# Interface substitutions in a minibinder against a MaoC-like protein

The target is a MaoC-like domain-containing protein from unclassified Candidatus Rokubacteria.

Target sequence: MPRYYFEDFKVGDAWVFGTWSLSKEEMLAFAREHDPQPIHADEAAAARTPFGGVIASGWQTTLRCIRMFVDGLMAETAGLASPGLDELRWHKPVRAGEVISARAEVIEVGESRSRPDRGRVHFLISGVDAGGEPVMSAKGFFFVARRPPAQP

Starting binder sequence: SFDPELVVKLRGVSSEEVRRLAKLIVRLAARGRPAKIAEIYARLRAEPGGHSALLEEIFAEFEGDD

Structure prediction before any mutation:
């Protein structure tokens, strides 16, 4: 049984999901497969940029935060899918060994007019660094089932 | 493997309070303080009401330089 249904989400509800970090080897492997820009995939080339070394692909930092959101919240929620993100921002570079905390906040809830058995929940998902600043943020929503009616 | 005991839902808090908590958790993790992190999560999960007053207590207790 899911722990959360649509009715359990209110604007301003928030979660903190613990922390993650990336090794340099994880960063290079991901970048070489998925986002092989020299600043992510090539240590020598990255060292010659203002970054002074490789920085994580923004896609990888996003997937780290999304995984924690899934594991910590959506795996216990009566989720019915997400149509995608309406915003994704990479605010700051993330370096090997840097510790980041994933969090989420409900920014909007709404009815589904075509499917009354569900609503939609709009989340702000972000990674926060040791200075309290976002490194990554995303906005997106999920369709969430309403709580089943009690049997007569 | 993800540990669901390291997740906390917060009620009655501002975005600034959530960011401040996330910052504290990052700093404790970077300093190798898993027992303090676990204590913070346990106290927040045990709170039946809003979290704002409890967060003020947590910040006062755990934001020190020690």
């Amino acid at each position: 049984m899911p722990r959360y249904y649509f009715e359990d989400f209110k604007v301003g509800d928030a979660w903190v999901f613990g922390t993650w970090s990336l090794s340099k080897e994880e960063m290079l492997a991901f970048a070489r497969e998925h986002d092989p820009q020299p600043i992510h995939a090539d240590e020598a080339a990255a060292a010659r940029t203002p970054f002074g070394g490789v920085i994580a692909s923004g896609w990888q930092t996003t997937l780290r935060c999304i995984r924690m959101f899934v594991d910590g919240l959506m795996a216990e929620t009566a989720g019915l899918a997400s149509p995608g993100l309406d915003e994704l921002r990479w605010h700051k570079p993330v370096r090997a060994g840097e510790v980041i905390s994933a969090r989420a906040e409900v920014i909007e809830v709404g009815e589904s007019r075509s499917r009354p058995d569900r609503g939609r929940v709009h989340f702000l998902i972000s990674g926060v660094d040791a200075g309290g600043e976002p490194v990554m943020s995303a906005k997106g929503f999920f369709f969430v089932a309403r709580r089943p009616p009690a049997q007569p | 493997s993800f540990d669901p005991e390291l997740v906390v839902k917060l009620r009655g808090v501002s975005s600034e309070e959530v960011r401040r908590l996330a910052k504290l958790i990052v700093r404790l993790a970077a300093r190798g303080r898993p027992a303090k992190i676990a204590e913070i999560y346990a106290r927040l999960r045990a709170e039946p009401g809003g979290h704002s007053a409890l967060l003020e207590e947590i910040f006062a207790e755990f934001e020190g330089d020690d």

All structures and binding effects described here are computed, and none has been measured.

## The first helix and the strand

Round 1 puts glutamine in place of Arg19, a residue in the binder's first helix that rests against target Gly132 and hydrogen-bonds to its backbone. The substitution is predicted to be tolerated, and the starting sequence remains the working design. Glutamine makes the same contacts, suggesting that they need no positive charge. Elsewhere, binder Ala29 loses touch with target Thr19.

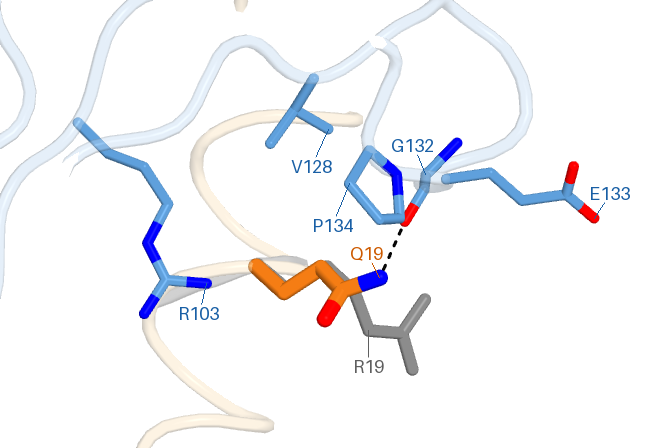
Glutamine (orange, new side chain) in place of Arg19 (gray, old side chain), with target residues in blue, including Arg103, Val128 and Gly132. Here and below, any dashes link polar atoms that lie close in one sampled model; the text goes by what most predictions agree on, which may be fewer bonds.

Round 2 combines phenylalanine in place of both Leu6 and Lys9, arginine in place of Leu10, and lysine in place of Arg19. Leu6 and Leu10 form backbone hydrogen bonds with target Gly18 and Ala14, respectively; Lys9 engages target Asp8, Asp13 and Trp15; and Arg19 meets target Gly132. The variant is a far poorer predicted binder and is dropped. It cannot be placed reliably on the target, so the loss cannot be traced to any one substitution.

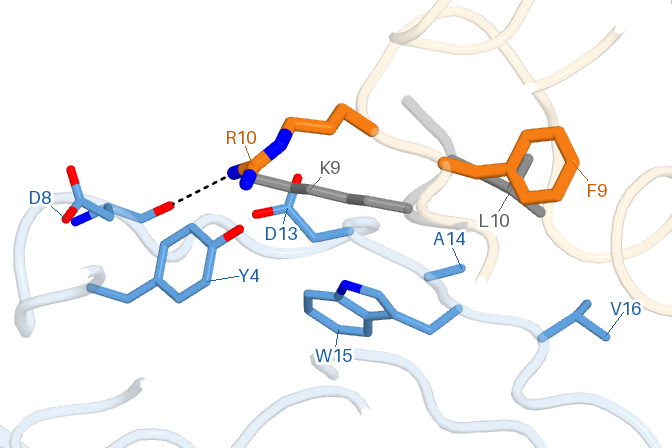
Phenylalanine in place of Lys9 and arginine in place of Leu10, beside target Asp8, Asp13, Ala14, Trp15 and Val16.

Round 3 tests phenylalanine in place of Val8, a strand residue whose backbone pairs with that of target Val16. The modelled interface deteriorates sharply. Phenylalanine only grazes target Ala14, Trp15 and Val16, and the pairing is gone. Hydrogen bonds from binder Leu6 to target Gly18 and from binder Ser15 to target Arg103 also disappear, so the bulky ring probably pushes the strand out of position.

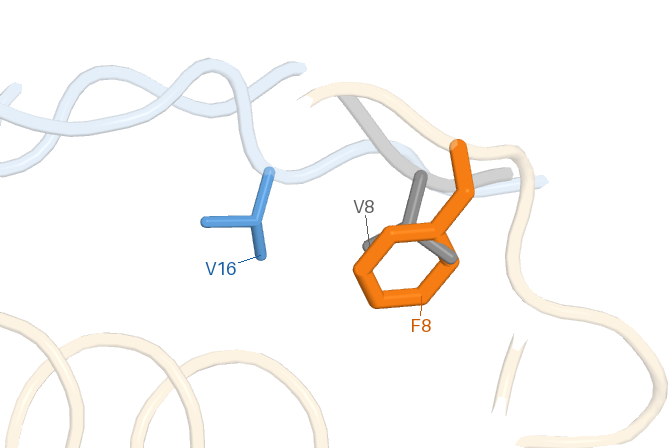
Phenylalanine in place of Val8, next to target Val16.

## The helices and the N-terminal loop

Round 4 introduces threonine in place of Ala29, which lies against target Thr19. Predicted binding is essentially unchanged, and alanine stays. Threonine touches target Val99 as well as Thr19, but binder Ser15, Arg27 and Tyr41 lose their respective hydrogen bonds to target Arg103, Ala130 and Gly18. The gain and the losses may offset each other.

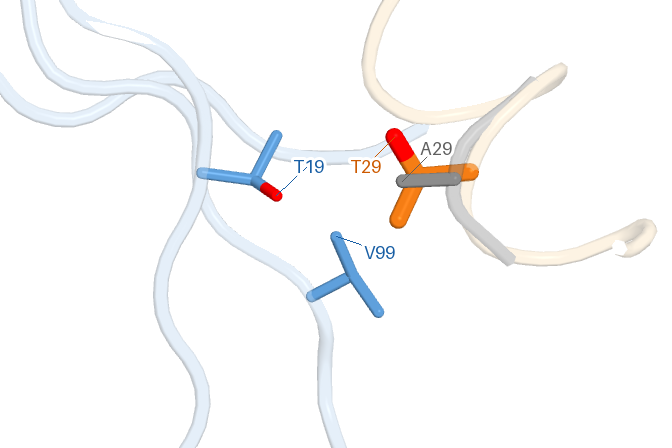
Threonine in place of Ala29, with target Thr19 and Val99.

In round 5, tyrosine stands in place of Phe2, an N-terminal loop residue in contact with target Asp71 and Gly72. This is expected to leave affinity about the same and is not retained. The ring now lies against target Met68, which suggests that the loop has more than one comparable resting place.

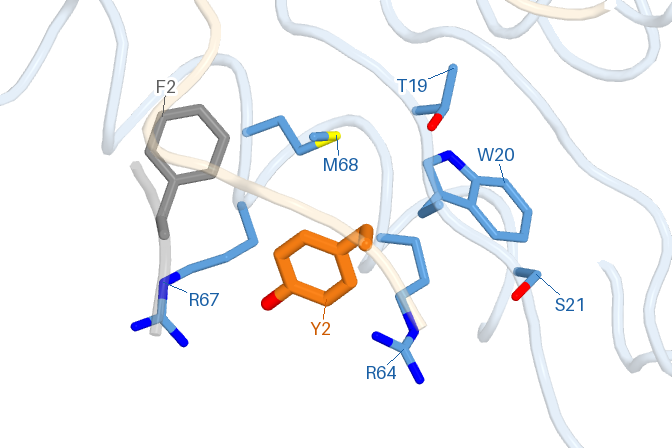
Tyrosine in place of Phe2, with the old binder laid onto the new pose, near target Trp20, Arg64, Arg67 and Met68.

Round 6 puts phenylalanine in place of Tyr41, which reaches from the second helix to hydrogen-bond with the backbone of target Gly18. The modelled interface improves, and this variant becomes the working design. Without its hydroxyl, the ring gives up that bond and settles against target Val16, while binder Ala29 parts from target Thr19. A nonpolar contact may be worth more here than a hydrogen bond whose partners must first shed water.

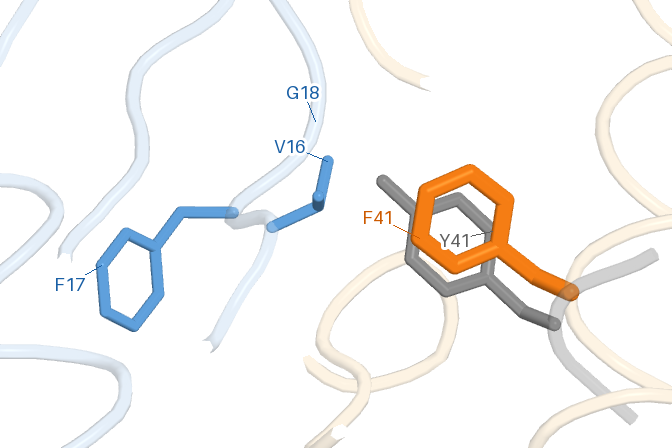
Phenylalanine in place of Tyr41, alongside target Val16, Phe17 and Gly18.

Round 7 tries glutamine in place of Arg19 on this new background, where arginine still touches and hydrogen-bonds to target Gly132. The modelled interface holds steady, and the working design is left as it is. Glutamine again preserves both interactions, consistent with its amide serving as an equivalent donor to the backbone.

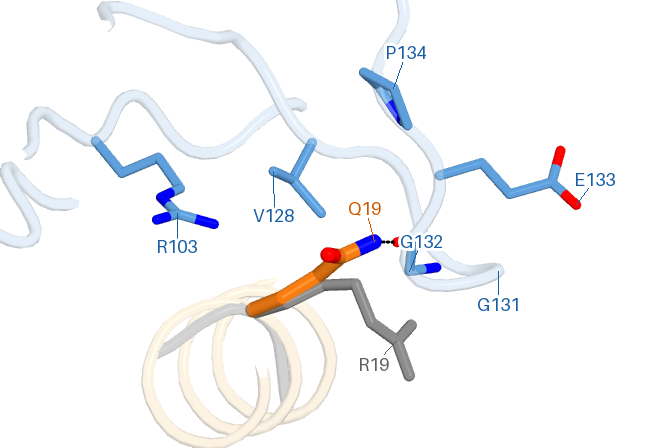
Glutamine in place of Arg19, near target Val128, Gly131, Gly132 and Pro134.

## The face of the first helix and an outlying loop

Round 8 sets isoleucine in place of Val26, which nestles among target Val99, Ile100, Ser101, Asp129 and Ala130. The substitution is expected to reduce affinity greatly. Isoleucine keeps most of these neighbours but loses Ile100, while binder Arg27 separates from target Ala130 and binder Val18 from target Ala14. The site appears so tight that an extra carbon disturbs the seating of the helix.

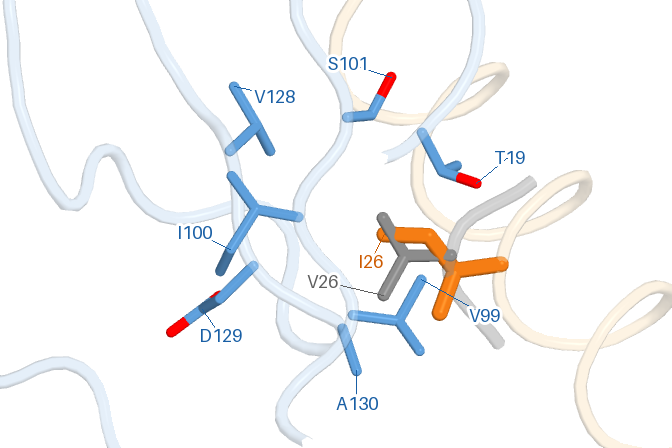
Isoleucine in place of Val26, among target Val99, Ile100, Ser101, Asp129 and Ala130.

Round 9 reverses a charge, with lysine in place of Glu47, a loop residue that has no lasting contact with the target. The result is a comparable predicted binder and is not carried forward. Lysine likewise finds no stable partner, which probably accounts for the lack of effect, although a salt bridge appears between binder Arg11 and target Asp13.

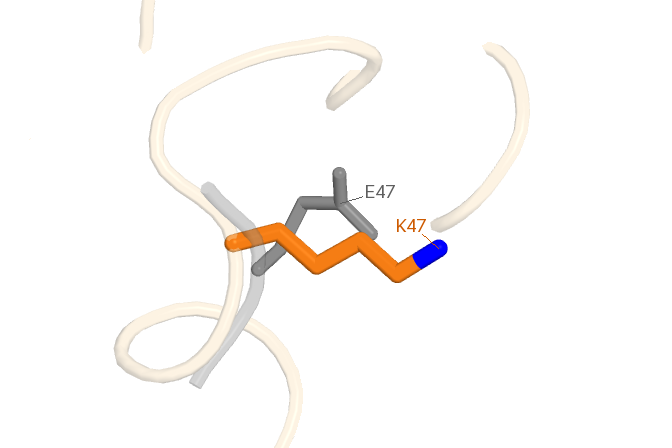
Lysine in place of Glu47, with no target residue close enough to be drawn.

Round 10 puts arginine in place of Ala22, whose methyl group meets target Val128. This is predicted to be severely damaging. Arginine keeps that contact, reaches target Val16 and hydrogen-bonds to target Ser101 and Ser126, but it also brings its positive charge close to target Arg103. Binder Ser15, Val18 and Val26 lose contacts with target Glu105, Ala14 and Ile100, respectively. Repulsion and crowding probably outweigh the new hydrogen bonds.

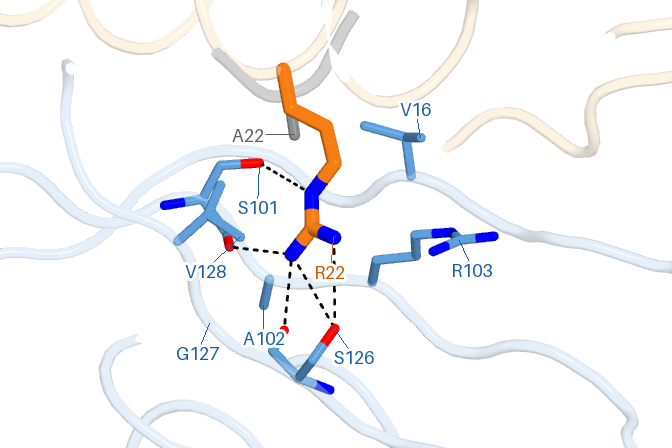
Arginine in place of Ala22, with target Val16, Ser101, Arg103, Ser126 and Val128.

## Strand side chains and the patch around target Val99

Round 11 brings together arginine in place of Lys9, glutamine in place of Arg19, leucine in place of Ala30 and arginine in place of Ala38. Beforehand, Lys9 lies against target Trp15 and forms a salt bridge with target Asp13, Arg19 bonds to target Gly132, Ala30 just brushes target Val99, and Ala38 has no consistent partner. The combination is expected to enhance affinity and becomes the working design.

Arg9 keeps the salt bridge and the Trp15 contact, and it hydrogen-bonds to the backbone of target Asp8, as lysine does in the starting design. Gln19 holds on to target Gly132, Leu30 makes fuller contact with target Val99, and Arg38 remains unengaged. Binder Leu21 also regains contact with target Val16. Added nonpolar packing is a plausible contributor, but no single substitution can be credited.

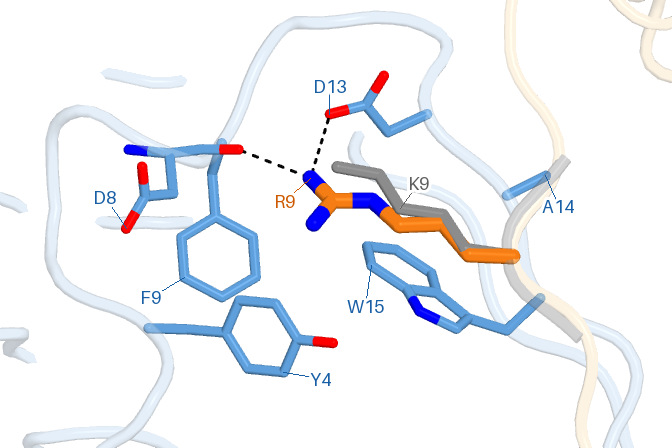
Arginine in place of Lys9, near target Tyr4, Asp8, Asp13 and Trp15.

Round 12 examines tyrosine in place of Leu30, which sits against target Val99. The larger residue is predicted to be tolerated, and leucine stays. Tyrosine spreads over target Glu98, Val99 and Ala130 and hydrogen-bonds to the Val99 backbone. There seems to be room for a ring here, though its added contacts bring no clear benefit.

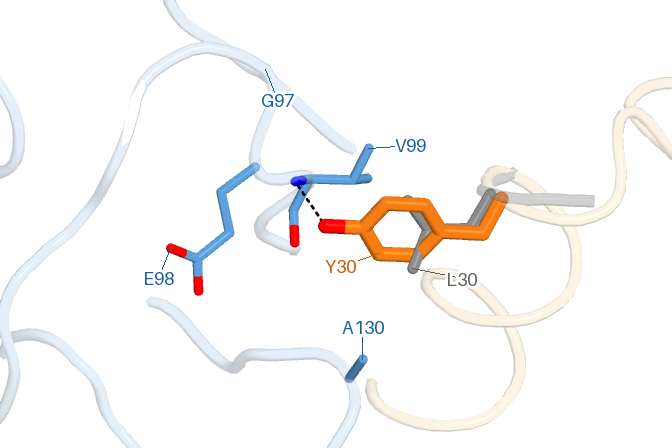
Tyrosine in place of Leu30, beside target Gly97, Glu98, Val99 and Ala130.

Round 13 puts proline in place of Arg9, the strand residue engaging target Asp8, Asp13 and Trp15. Expected affinity hardly moves, and arginine is kept. Proline retains only the contact with Trp15, so the salt bridge and hydrogen bond at this position appear dispensable.

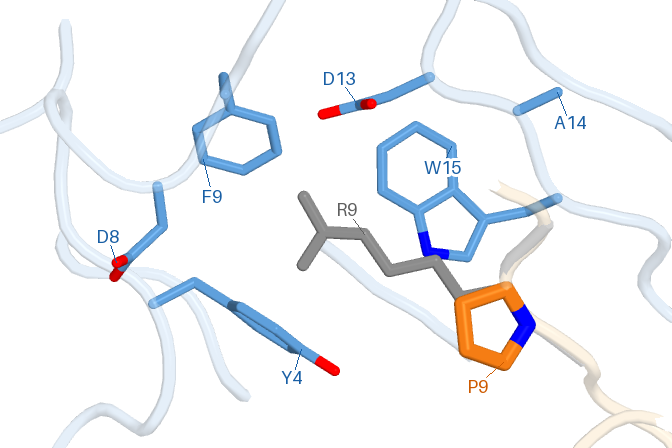
Proline in place of Arg9, with target Asp8, Asp13 and Trp15.

Round 14 tests methionine in place of Val8, whose backbone is hydrogen-bonded to that of target Val16. The modelled interface deteriorates. The pairing survives, but binder Leu21 loses its contact with target Val16. Taken with the phenylalanine result, this suggests that compact, β-branched valine both supports the strand and leaves room for neighbouring side chains to pack.

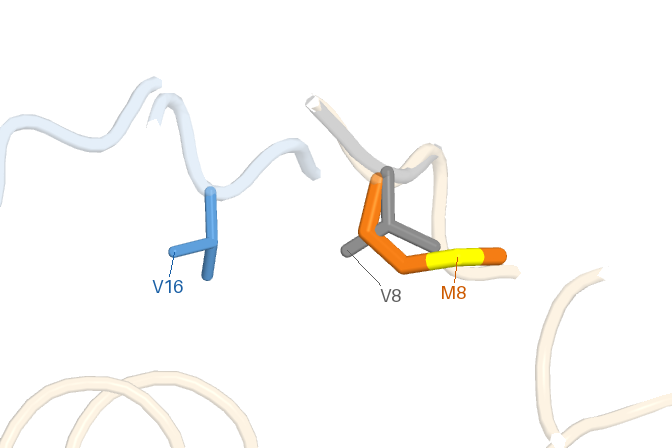
Methionine in place of Val8, next to target Val16.

In round 15, glutamate stands in place of Arg9, which bonds to the backbone of target Asp8, pairs with Asp13 and leans on Trp15. The charge reversal is predicted to be tolerated, without displacing the working design. Glutamate still touches target Trp15 and forms a salt bridge with target Arg3 and a hydrogen bond with target Tyr4. These may compensate for its closeness to the negative Asp13 and for the lost contact between binder Leu21 and target Val16.

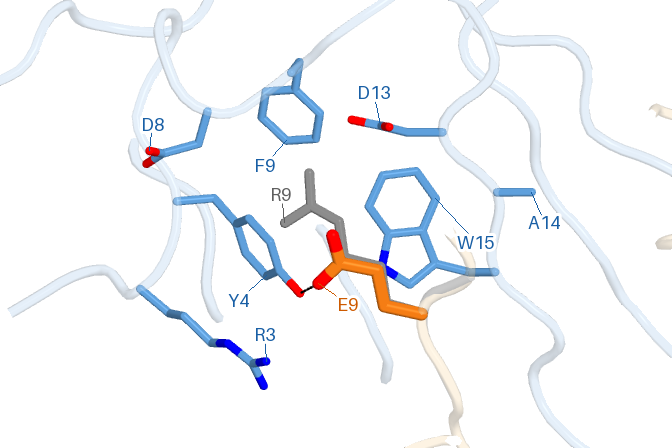
Glutamate in place of Arg9, among target Arg3, Tyr4, Asp13 and Trp15.

## The first helix against the target's sheet

Round 16 introduces histidine in place of Gln19, which touches target Gly132 and hydrogen-bonds to its backbone. A much poorer predicted binder results. Histidine leaves Gly132, lying instead against target Val128 and Arg103 and hydrogen-bonding to the latter. Arginine and glutamine both reach the Gly132 backbone, and the stiffer ring is probably unable to present a donor in the same way.

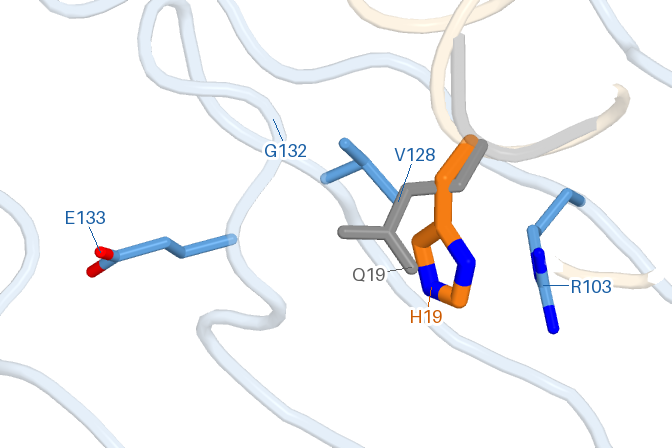
Histidine in place of Gln19, near target Arg103, Val128 and Gly132.

Round 17 puts alanine in place of Val26, which contacts target Val99, Ile100, Ser101, Asp129 and Ala130. The substitution is predicted to be advantageous and joins the working design. Alanine touches only Val99 and Ala130, but binder Ala29 returns to target Thr19, and binder Gln19 shifts its packing to target Val128 while keeping its bond to Gly132. With isoleucine far worse than valine and alanine better, a small side chain probably lets the helix seat more comfortably.

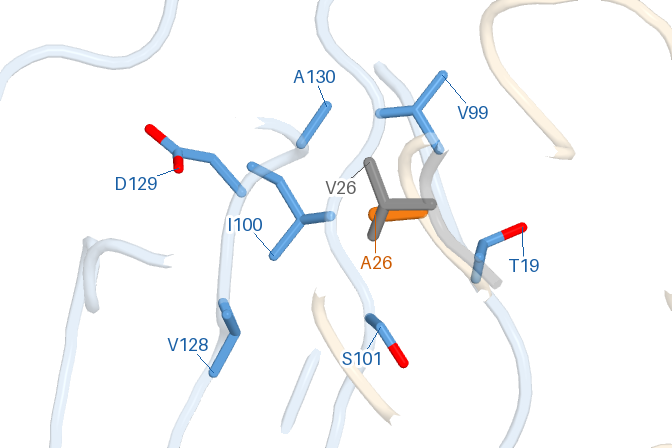
Alanine in place of Val26, with target Thr19, Val99, Ser101 and Ala130.

Round 18 tries threonine in place of Val18, which rests against target Ala14 and Arg103. The modelled interface is about as good as before, so valine remains. Threonine keeps the Ala14 contact and exchanges packing against Arg103 for a hydrogen bond to it, apparently an even trade between side chains of similar shape.

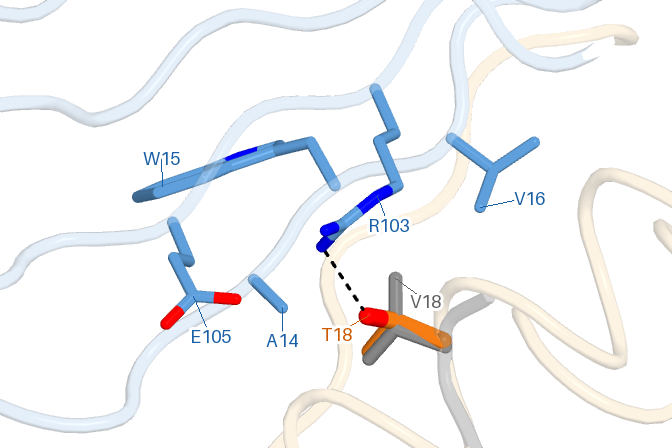
Threonine in place of Val18, beside target Ala14, Val16 and Arg103.

## The whole interface

The best design is the one from round 17, a far better predicted binder than the start. It carries arginine in place of Lys9, glutamine in place of Arg19, alanine in place of Val26, leucine in place of Ala30, arginine in place of Ala38 and phenylalanine in place of Tyr41.

Final binder sequence: SFDPELVVRLRGVSSEEVQRLAKLIARLALRGRPAKIREIFARLRAEPGGHSALLEEIFAEFEGDD

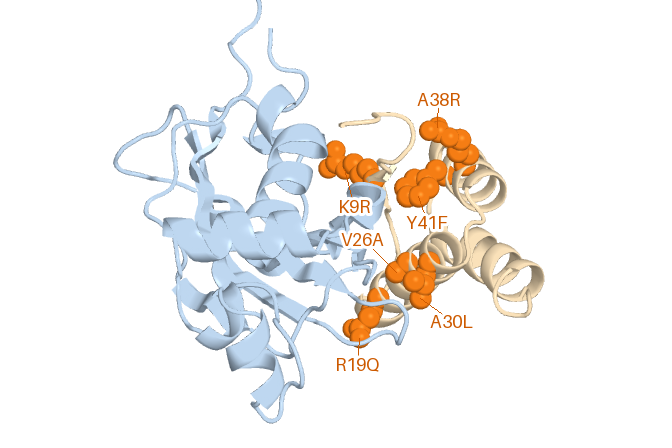
The final complex, with the target in pale blue, the binder in pale orange and the side chains that differ from the start as orange spheres.

The predictions favor a binder that pairs its backbone with a target strand and lays a helix across the neighbouring surface. Binder Leu6, Val8 and Leu10 supply the pairing with target Gly18, Val16 and Ala14, and valine is preferred at position 8. Along the helix, the models favor alanine at positions 22 and 26, facing target Val128, Val99 and Ala130, and a flexible donor such as glutamine or arginine at position 19 to reach target Gly132. At binder position 41, nonpolar phenylalanine against target Val16 is preferred to tyrosine.

Other binder positions appear more permissive. Position 9 accepts arginine, proline or glutamate, each touching target Trp15, and position 30 accepts leucine or tyrosine against target Val99. The substitutions tried at positions 2, 18, 29 and 47 make little predicted difference.

The predictions argue against long or aromatic side chains at binder position 8, histidine at 19, added bulk at 26, and a large positive residue at 22 beside target Arg103. On this surface, the modelled fit of the strand and helix as a whole seems to matter more than extra contacts made by any one side chain.